A site made largely of loops poses a double problem for a binder: it must cover exposed nonpolar side chains while offering hydrogen bonds to polar groups that would otherwise face water. The site here is on TsaE, a bacterial protein of tRNA threonylcarbamoyladenosine biosynthesis, and the binder is a nanobody. All structures and outcomes below come from computation, not experiment.

Target sequence: MEGEYIVDLEGLKKLAKDLARELKGNEVIFLIGDLGAGKTTFTRFLVEALKPKGEVNVTSPTFAVMNVYPTEKGEVYHADLYRVKNFDFTDFEGSGILIIEWADYLKDLKPDIVVEFEHLDENRRRVRIRRTH

Starting nanobody: QVQLQESGGGLVQAGGSLRLSCAASGNVSSINAMGWYRQAPGKERELVAGINDVGIPSYADSVKGRFTISRDNAKNTVYLQMNSLKPEDTAVYYCAVAVPDPDDPGSNVDYWGQGTQVTVSS

Computed backbone of the complex, before any changes:
Amino acid sequence: MEGEYIVDLEGLKKLAKDLARELKGNEVIFLIGDLGAGKTTFTRFLVEALKPKGEVNVTSPTFAVMNVYPTEKGEVYHADLYRVKNFDFTDFEGSGILIIEWADYLKDLKPDIVVEFEHLDENRRRVRIRRTH
Amino acid sequence: QVQLQESGGGLVQAGGSLRLSCAASGNVSSINAMGWYRQAPGKERELVAGINDVGIPSYADSVKGRFTISRDNAKNTVYLQMNSLKPEDTAVYYCAVAVPDPDDPGSNVDYWGQGTQVTVSS
Repeated sequence: MEGEYIVDLEGLKKLAKDLARELKGNEVIFLIGDLGAGKTTFTRFLVEALKPKGEVNVTSPTFAVMNVYPTEKGEVYHADLYRVKNFDFTDFEGSGILIIEWADYLKDLKPDIVVEFEHLDENRRRVRIRRTH
Repeated sequence: QVQLQESGGGLVQAGGSLRLSCAASGNVSSINAMGWYRQAPGKERELVAGINDVGIPSYADSVKGRFTISRDNAKNTVYLQMNSLKPEDTAVYYCAVAVPDPDDPGSNVDYWGQGTQVTVSS
């Protein structure tokens, strides 16, 4: 599902569902875009599509840097590097799906998937999905 | 509303240790994150350490290896063990918690303690 998409909220949910079906459970995913561009909303839709175990509340990780969501496809580690630039992901690589917001300056971690978000207007986003391999 | 009660600050000599505690009460059924900020005179408030609801910590570079954050979810309490203290660690330390915003589930509302003074003498 590599490509460029112009979506509203329902289209974003469909993209997340489509991506969830392709995930094996160990991918590193970078989410790139400005504040309010849809990164955390996309993560919520993606986690919902991965079938959470129990009640989960997908929110921005904020100053704790990382949230953990158990799903039927394994652990989802949802990180946000906006406030803390030097987080060591060594213990999490390969242990589950790693979703990283604001990953532009990471040098030691290579993504499997990059999702780029651009705000077009109040209802629409441009979303570009690429695989690195 | 969430109320935060900090304790454990004080005066200590360089190289010494202190342990900060912060207990959260009130509407605390869902706390996504707990943590510590500090503010030295004339400086901006900066993040020191945070910890998520399953105990994964994060640290500012200036405190890595010296400070350890932990939380007790049953008591809704966060701790900061501060070892090898330096005069540069002198600041007011603020407890912080993040809870989901009921009006915007993708966002958090942050609550702050009143602060506790830590003074490290040379």

Numbering runs sequentially along each chain, not by an antibody scheme. Initially, binder residues Ala33, Tyr37, Leu47, Ala96 and Ala98 gather around target Phe63, while all three binding loops (CDR1 to CDR3) contribute hydrogen bonds. Each candidate is compared with the working design, the best one so far.

## Candidate 1: Pro57

With alanine in place of Pro57 in CDR2, predicted binding is weaker than that of the working design. The proline only grazes target Phe87, and the variant has no reliable modelled placement, so contacts do not explain the loss. Proline's rigid ring may help shape the loop.

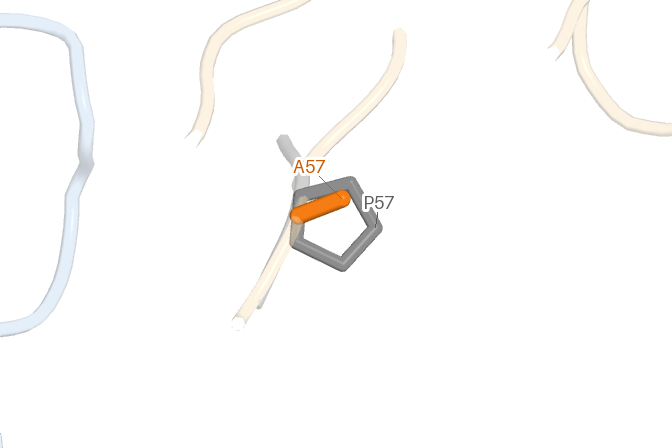
Alanine (orange) in place of binder Pro57 (gray), with no target residue (otherwise blue) close enough to draw. The close-ups each come from a single predicted structure, whose polar contacts are dashed; a bond that most other predictions lack is treated as absent in the text.

## Candidate 2: Gly35

Predicted affinity decreases with methionine in place of Gly35 in CDR1. The glycine lies just within reach of target Phe63. The variant's contacts are uncertain, but a long side chain could take up room that the ring needs.

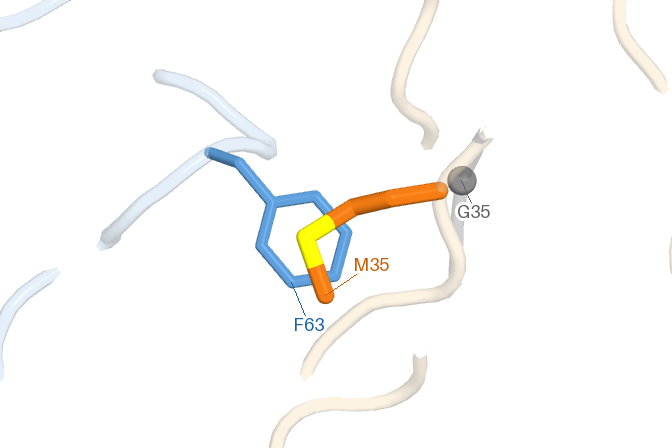
Methionine in place of binder Gly35, overlaid on the earlier pose, with target Phe63.

## Candidate 3: Ala98

Introduced into CDR3, tryptophan in place of Ala98 is a large setback for predicted binding. Alanine's methyl group rests against target Phe63, and the model finds no convincing arrangement with tryptophan. The much larger side chain probably does not fit.

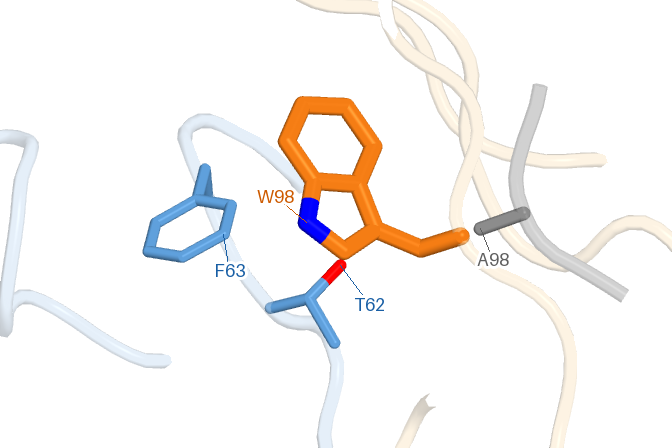
Tryptophan in place of binder Ala98, with target Thr62 and Phe63.

## Candidate 4: Gly106

With serine in place of Gly106 in CDR3, computed binding is about on par with that of the working design. The backbone hydrogen bond to target Ser60 persists, and serine adds a bond to target Arg44. Such a bond may do little more than replace one to water. The working design keeps glycine.

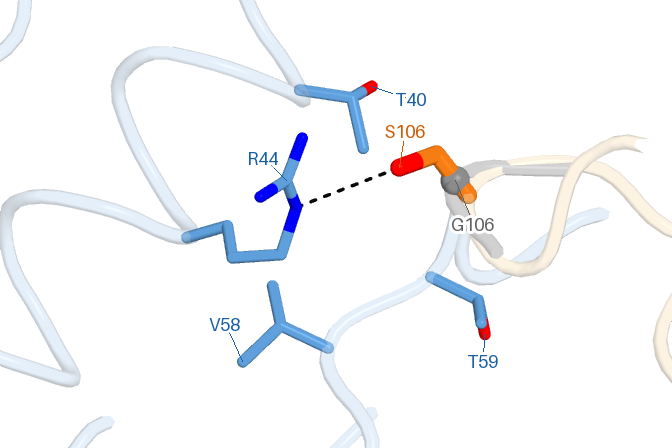
Serine in place of binder Gly106, with target Thr40, Arg44, Val58 and Thr59.

## Candidate 5: Ala96

Modelled affinity falls sharply with phenylalanine in place of Ala96 in CDR3. This alanine also touches target Phe63, and the variant cannot be placed with confidence. Aromatic rings can pair well, but there seems to be no space for another here.

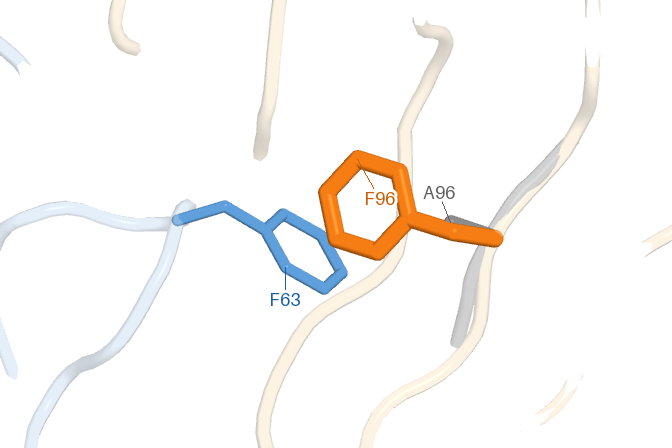
Phenylalanine in place of binder Ala96, overlaid on the earlier pose, with target Phe63.

## Candidate 6: Gly50, Pro57 and Pro105

Introduced together into the binder, tyrosine in place of Gly50, arginine in place of Pro57 and glycine in place of Pro105 are a setback for predicted binding. Beforehand, Gly50 brushes target Phe63, Pro57 brushes target Phe87, and Pro105 has no consistent partner. The new contacts are unresolved, and no single substitution can be blamed.

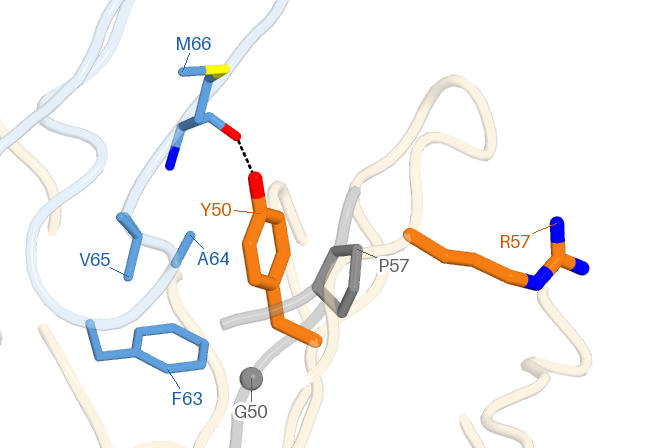
Tyrosine and arginine in place of binder Gly50 and Pro57, with target Phe63, Ala64, Val65 and Met66.

## Candidate 7: Ile56, Pro57 and Val97

This binder carries proline in place of Ile56, tyrosine in place of Pro57 and isoleucine in place of Val97, and its predicted binding is weaker. Ile56 lies against target Phe92, while Pro57 and Val97 only skim target Phe87 and Phe63, respectively. Losing the isoleucine's nonpolar contact may matter, but the variant gives no dependable structure and the effects cannot be separated.

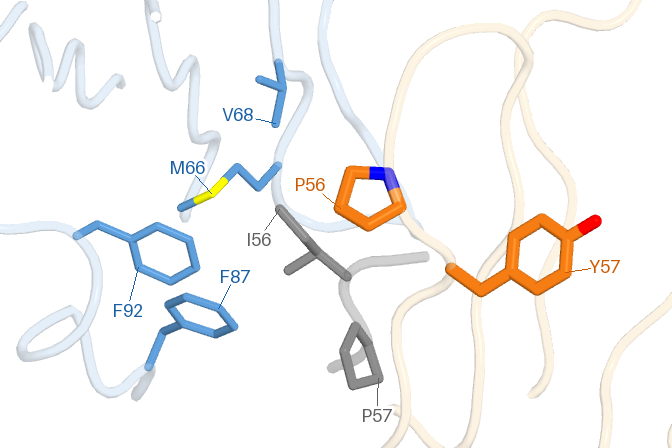
Proline and tyrosine in place of binder Ile56 and Pro57, with target Met66, Val68, Phe87 and Phe92.

## Candidate 8: Pro105

Computed affinity decreases with histidine in place of Pro105 in CDR3. The proline makes no lasting target contact and the variant's placement is uncertain, so the contacts offer no explanation.

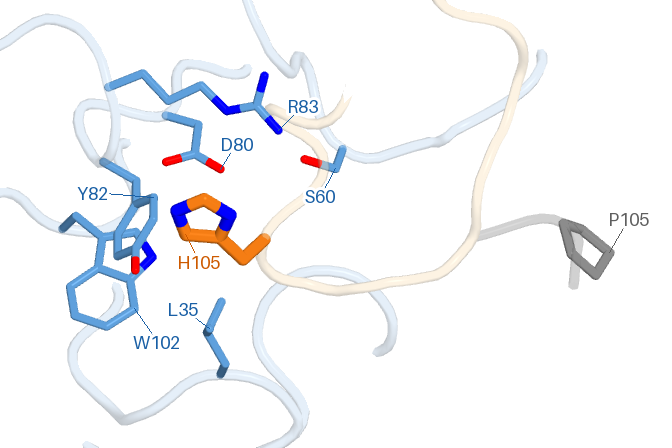
Histidine in place of binder Pro105, overlaid on the earlier pose, with target Leu35, Ser60, Asp80, Tyr82, Arg83 and Trp102.

## Candidate 9: Gly35

In CDR1, arginine in place of Gly35 is a large setback for predicted binding, and no trustworthy complex emerges. Like methionine, arginine probably crowds target Phe63, which glycine only just reaches. Putting a charge beside that nonpolar ring may explain the greater loss.

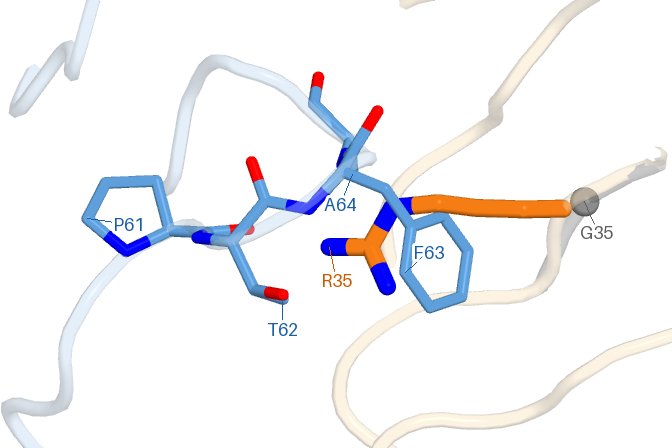
Arginine in place of binder Gly35, overlaid on the earlier pose, with target Pro61, Thr62, Phe63 and Ala64.

## Candidate 10: Pro105

With glutamate in place of Pro105, the binder is predicted to bind more weakly than the working design. The proline has no steady contact to lose, and the glutamate's partners cannot be assigned reliably, which leaves the cause open.

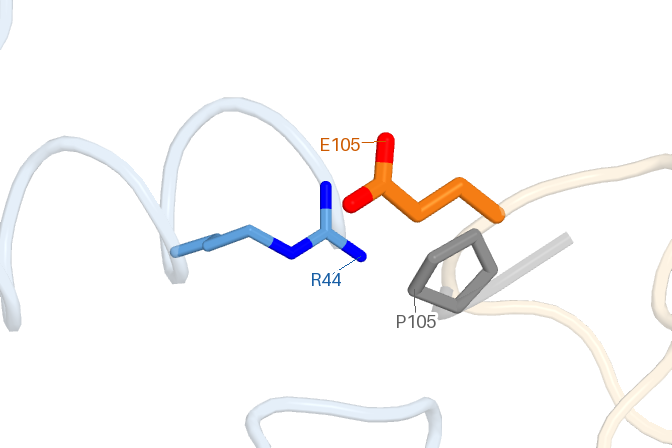
Glutamate in place of binder Pro105, with target Arg44.

## Candidate 11: Ala96

Expected affinity decreases with serine in place of Ala96 in CDR3. The variant's geometry is uncertain, but its hydroxyl would sit where alanine meets target Phe63. Together with the phenylalanine result, this suggests a position that needs to be both small and nonpolar. The working design is still the starting sequence.

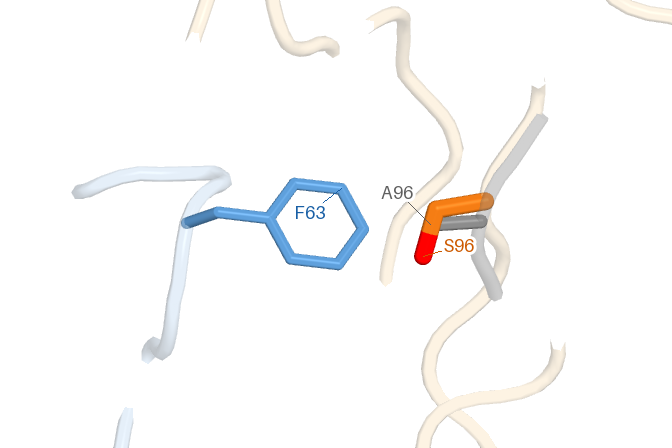
Serine in place of binder Ala96, with target Phe63.

## Candidate 12: Asn32

Introduced into CDR1, lysine in place of Asn32 is an improvement for predicted binding. Asparagine's hydrogen bond to target Thr59 gives way to glancing contacts with target Asn57, Thr59 and Asn67, and binder Ala33 loses its contact with target Ala64. These changes do not account for the gain. Lys32 enters the working design.

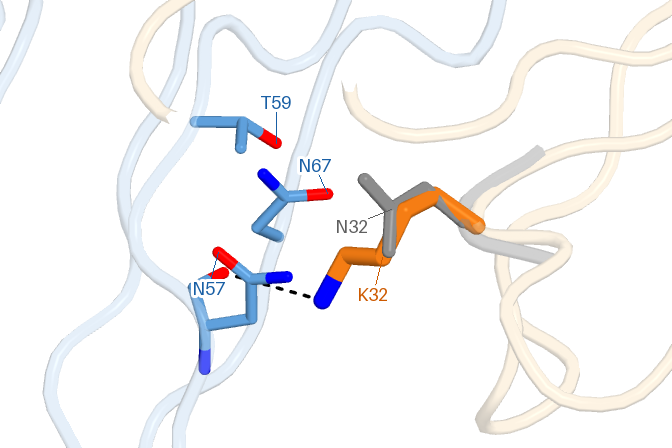
Lysine in place of binder Asn32, with target Asn57, Thr59 and Asn67.

## Candidate 13: Ser58

With asparagine in place of Ser58 in CDR2, modelled binding is stronger than that of the working design. Asparagine keeps serine's contacts with target Val65 and Phe87, adds target Ala64, and forms a hydrogen bond to the backbone of target Phe63. Its amide plausibly reaches a group that the shorter serine cannot.

Elsewhere, binder Ala33, Ala98 and Asn108 gain contact with target Thr62, while binder Pro100 loses contact with target Asn57. Asn58 is carried forward.

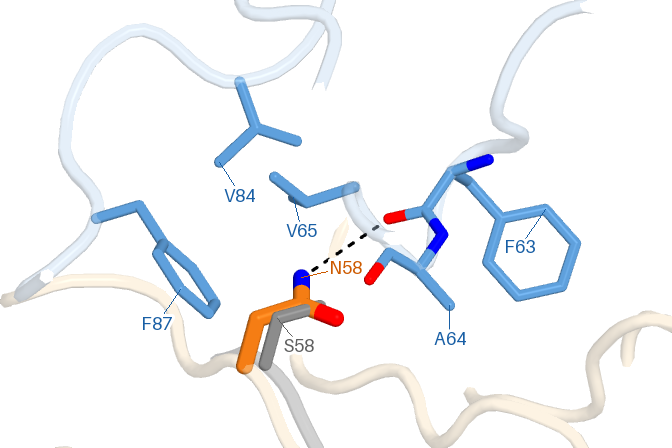
Asparagine in place of binder Ser58, with target Phe63, Ala64, Val65, Val84 and Phe87.

## Candidate 14: Asn58

Predicted affinity decreases with histidine in place of the binder's new Asn58. Histidine touches target Val65, Val84, Asn86 and Phe87 and hydrogen-bonds to that Asn86, but gives up target Ala64 and the bond to the Phe63 backbone. Binder Ala33 and Asn108 also lose target Thr62, and binder Asp110 loses target Phe63. A close fit around Phe63 appears to be worth more than the new contacts, and Asn58 stays.

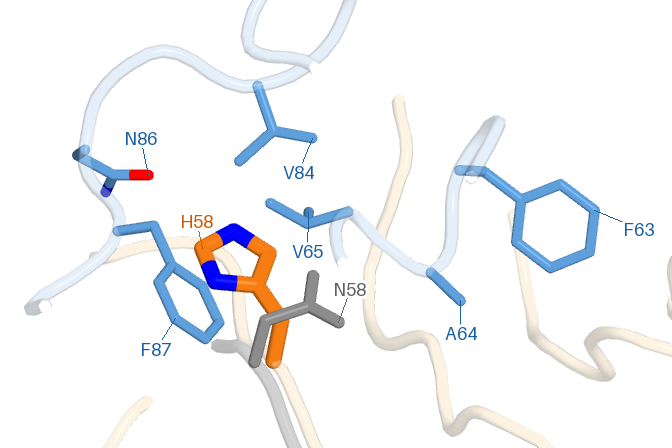
Histidine in place of binder Asn58, with target Phe63, Ala64, Val65, Val84, Asn86 and Phe87.

## Candidate 15: Pro105, Val109 and Asp110

Introduced together into CDR3, glutamate in place of Pro105, isoleucine in place of Val109 and glutamate in place of Asp110 improve predicted binding. Where Pro105 by now grazes target Asn57 and Thr59, Glu105 lies against target Arg44 and forms a salt bridge with it. Position 109 has no regular partner before or after. Glu110 keeps aspartate's contact with target Phe63 and its salt bridge to target Arg83, while binder Ala33 loses target Thr62.

The new charge pair is a tempting explanation, yet Glu105 alone is unfavorable in candidate 10. Its value may depend on the accompanying substitutions or on Lys32 and Asn58, or the gain may arise at positions 109 and 110. All three join the working design, with none credited individually.

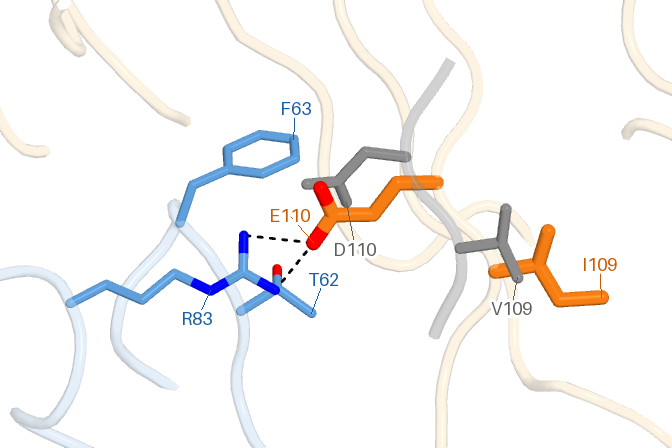
Glutamate and isoleucine in place of binder Asp110 and Val109, with target Thr62, Phe63 and Arg83.

## Candidate 16: Pro57

With threonine in place of Pro57 in CDR2, computed binding is weaker than that of the working design. Both residues make only marginal contact with target Phe87, so the interface shows no clear cause. As with alanine, the loop may miss proline's constraint on its backbone.

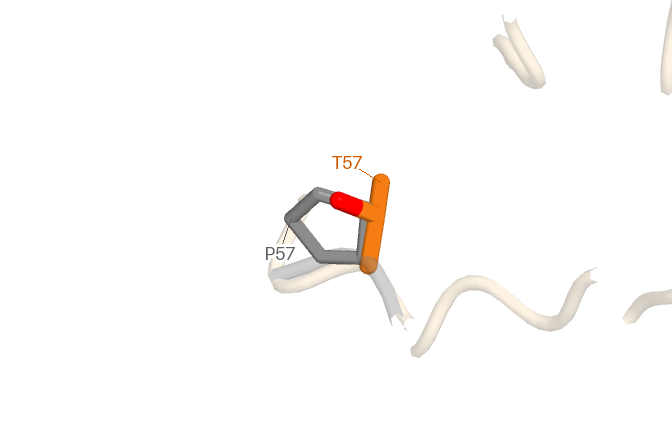
Threonine in place of binder Pro57, with no target residue near enough to draw.

## Candidate 17: Asn108

Modelled affinity drops steeply with phenylalanine in place of Asn108 in CDR3. The asparagine hydrogen-bonds to target Thr59 and the backbone of target Ser60, and rests against target Thr62. The variant has no well-defined binding mode, probably because a bulky ring cannot reproduce the amide's hydrogen bonds.

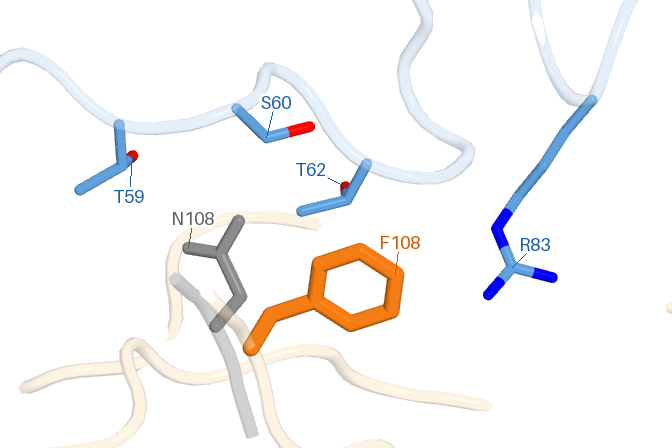
Phenylalanine in place of binder Asn108, with target Thr59, Ser60, Thr62 and Arg83.

## Candidate 18: Ala33, Asn108 and Glu110

In this binder, leucine in place of Ala33, isoleucine in place of Asn108 and phenylalanine in place of Glu110 together are a large setback for predicted binding. They add bulk beside target Phe63, remove the amide facing target Thr59 and Ser60, and remove the charge paired with target Arg83. Any of these could hurt, and the new contacts cannot be established. None is kept.

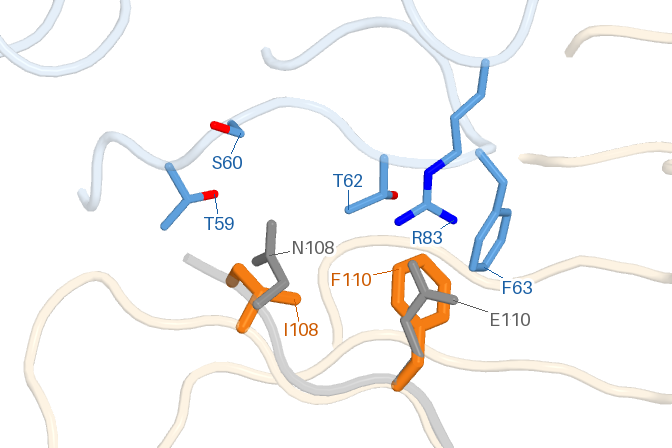
Isoleucine and phenylalanine in place of binder Asn108 and Glu110, overlaid on the earlier pose, with target Thr59, Ser60, Thr62, Phe63 and Arg83.

## What the predictions favor

Candidate 15 is the best design overall, with predicted binding far stronger than at the start. It differs from the starting nanobody by Lys32, Asn58, Glu105, Ile109 and Glu110.

Final sequence: QVQLQESGGGLVQAGGSLRLSCAASGNVSSIKAMGWYRQAPGKERELVAGINDVGIPNYADSVKGRFTISRDNAKNTVYLQMNSLKPEDTAVYYCAVAVPDPDDEGSNIEYWGQGTQVTVSS

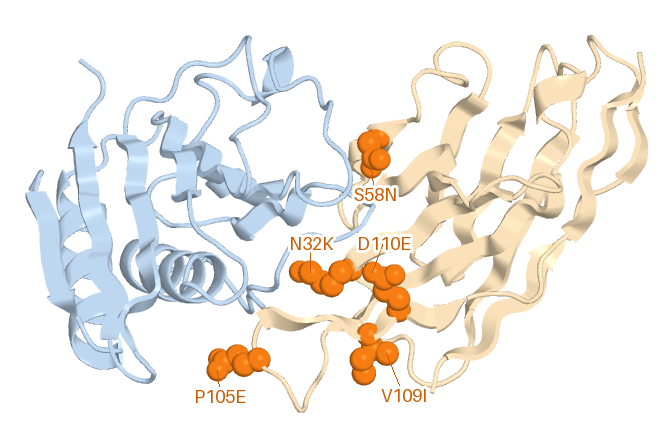
The whole final complex, with the target pale blue, the binder pale orange and the side chains that differ from the start as orange spheres.

The predictions favor a binder that encloses target Phe63 while leaving it room. Binder Ala33, Tyr37, Leu47, Ala96 and Glu110 contact that residue, Ala98 meets neighboring target Thr62, and position 35 does best as glycine. Binder Val54 and Ile56 extend the nonpolar contact to target Val68 and Phe92.

Around this center, they favor polar groups that bond to the target's backbone: binder Asn58 to Phe63, Asn52 to Met66, Asn108 and the backbone of Gly106 to Ser60, and, in the final model, Lys32 to Asn57. Acidic side chains at binder positions 105 and 110 pair with target Arg44 and Arg83, although Glu105 is supported only in combination.

They disfavor bulk at binder positions 35, 96 and 98, a hydroxyl at 96, histidine at 58, nonpolar replacements for Asn108, and the loss of Pro57. At this site, the modelled preference is for small side chains beside the target's aromatic ring and well-placed amides along its loop.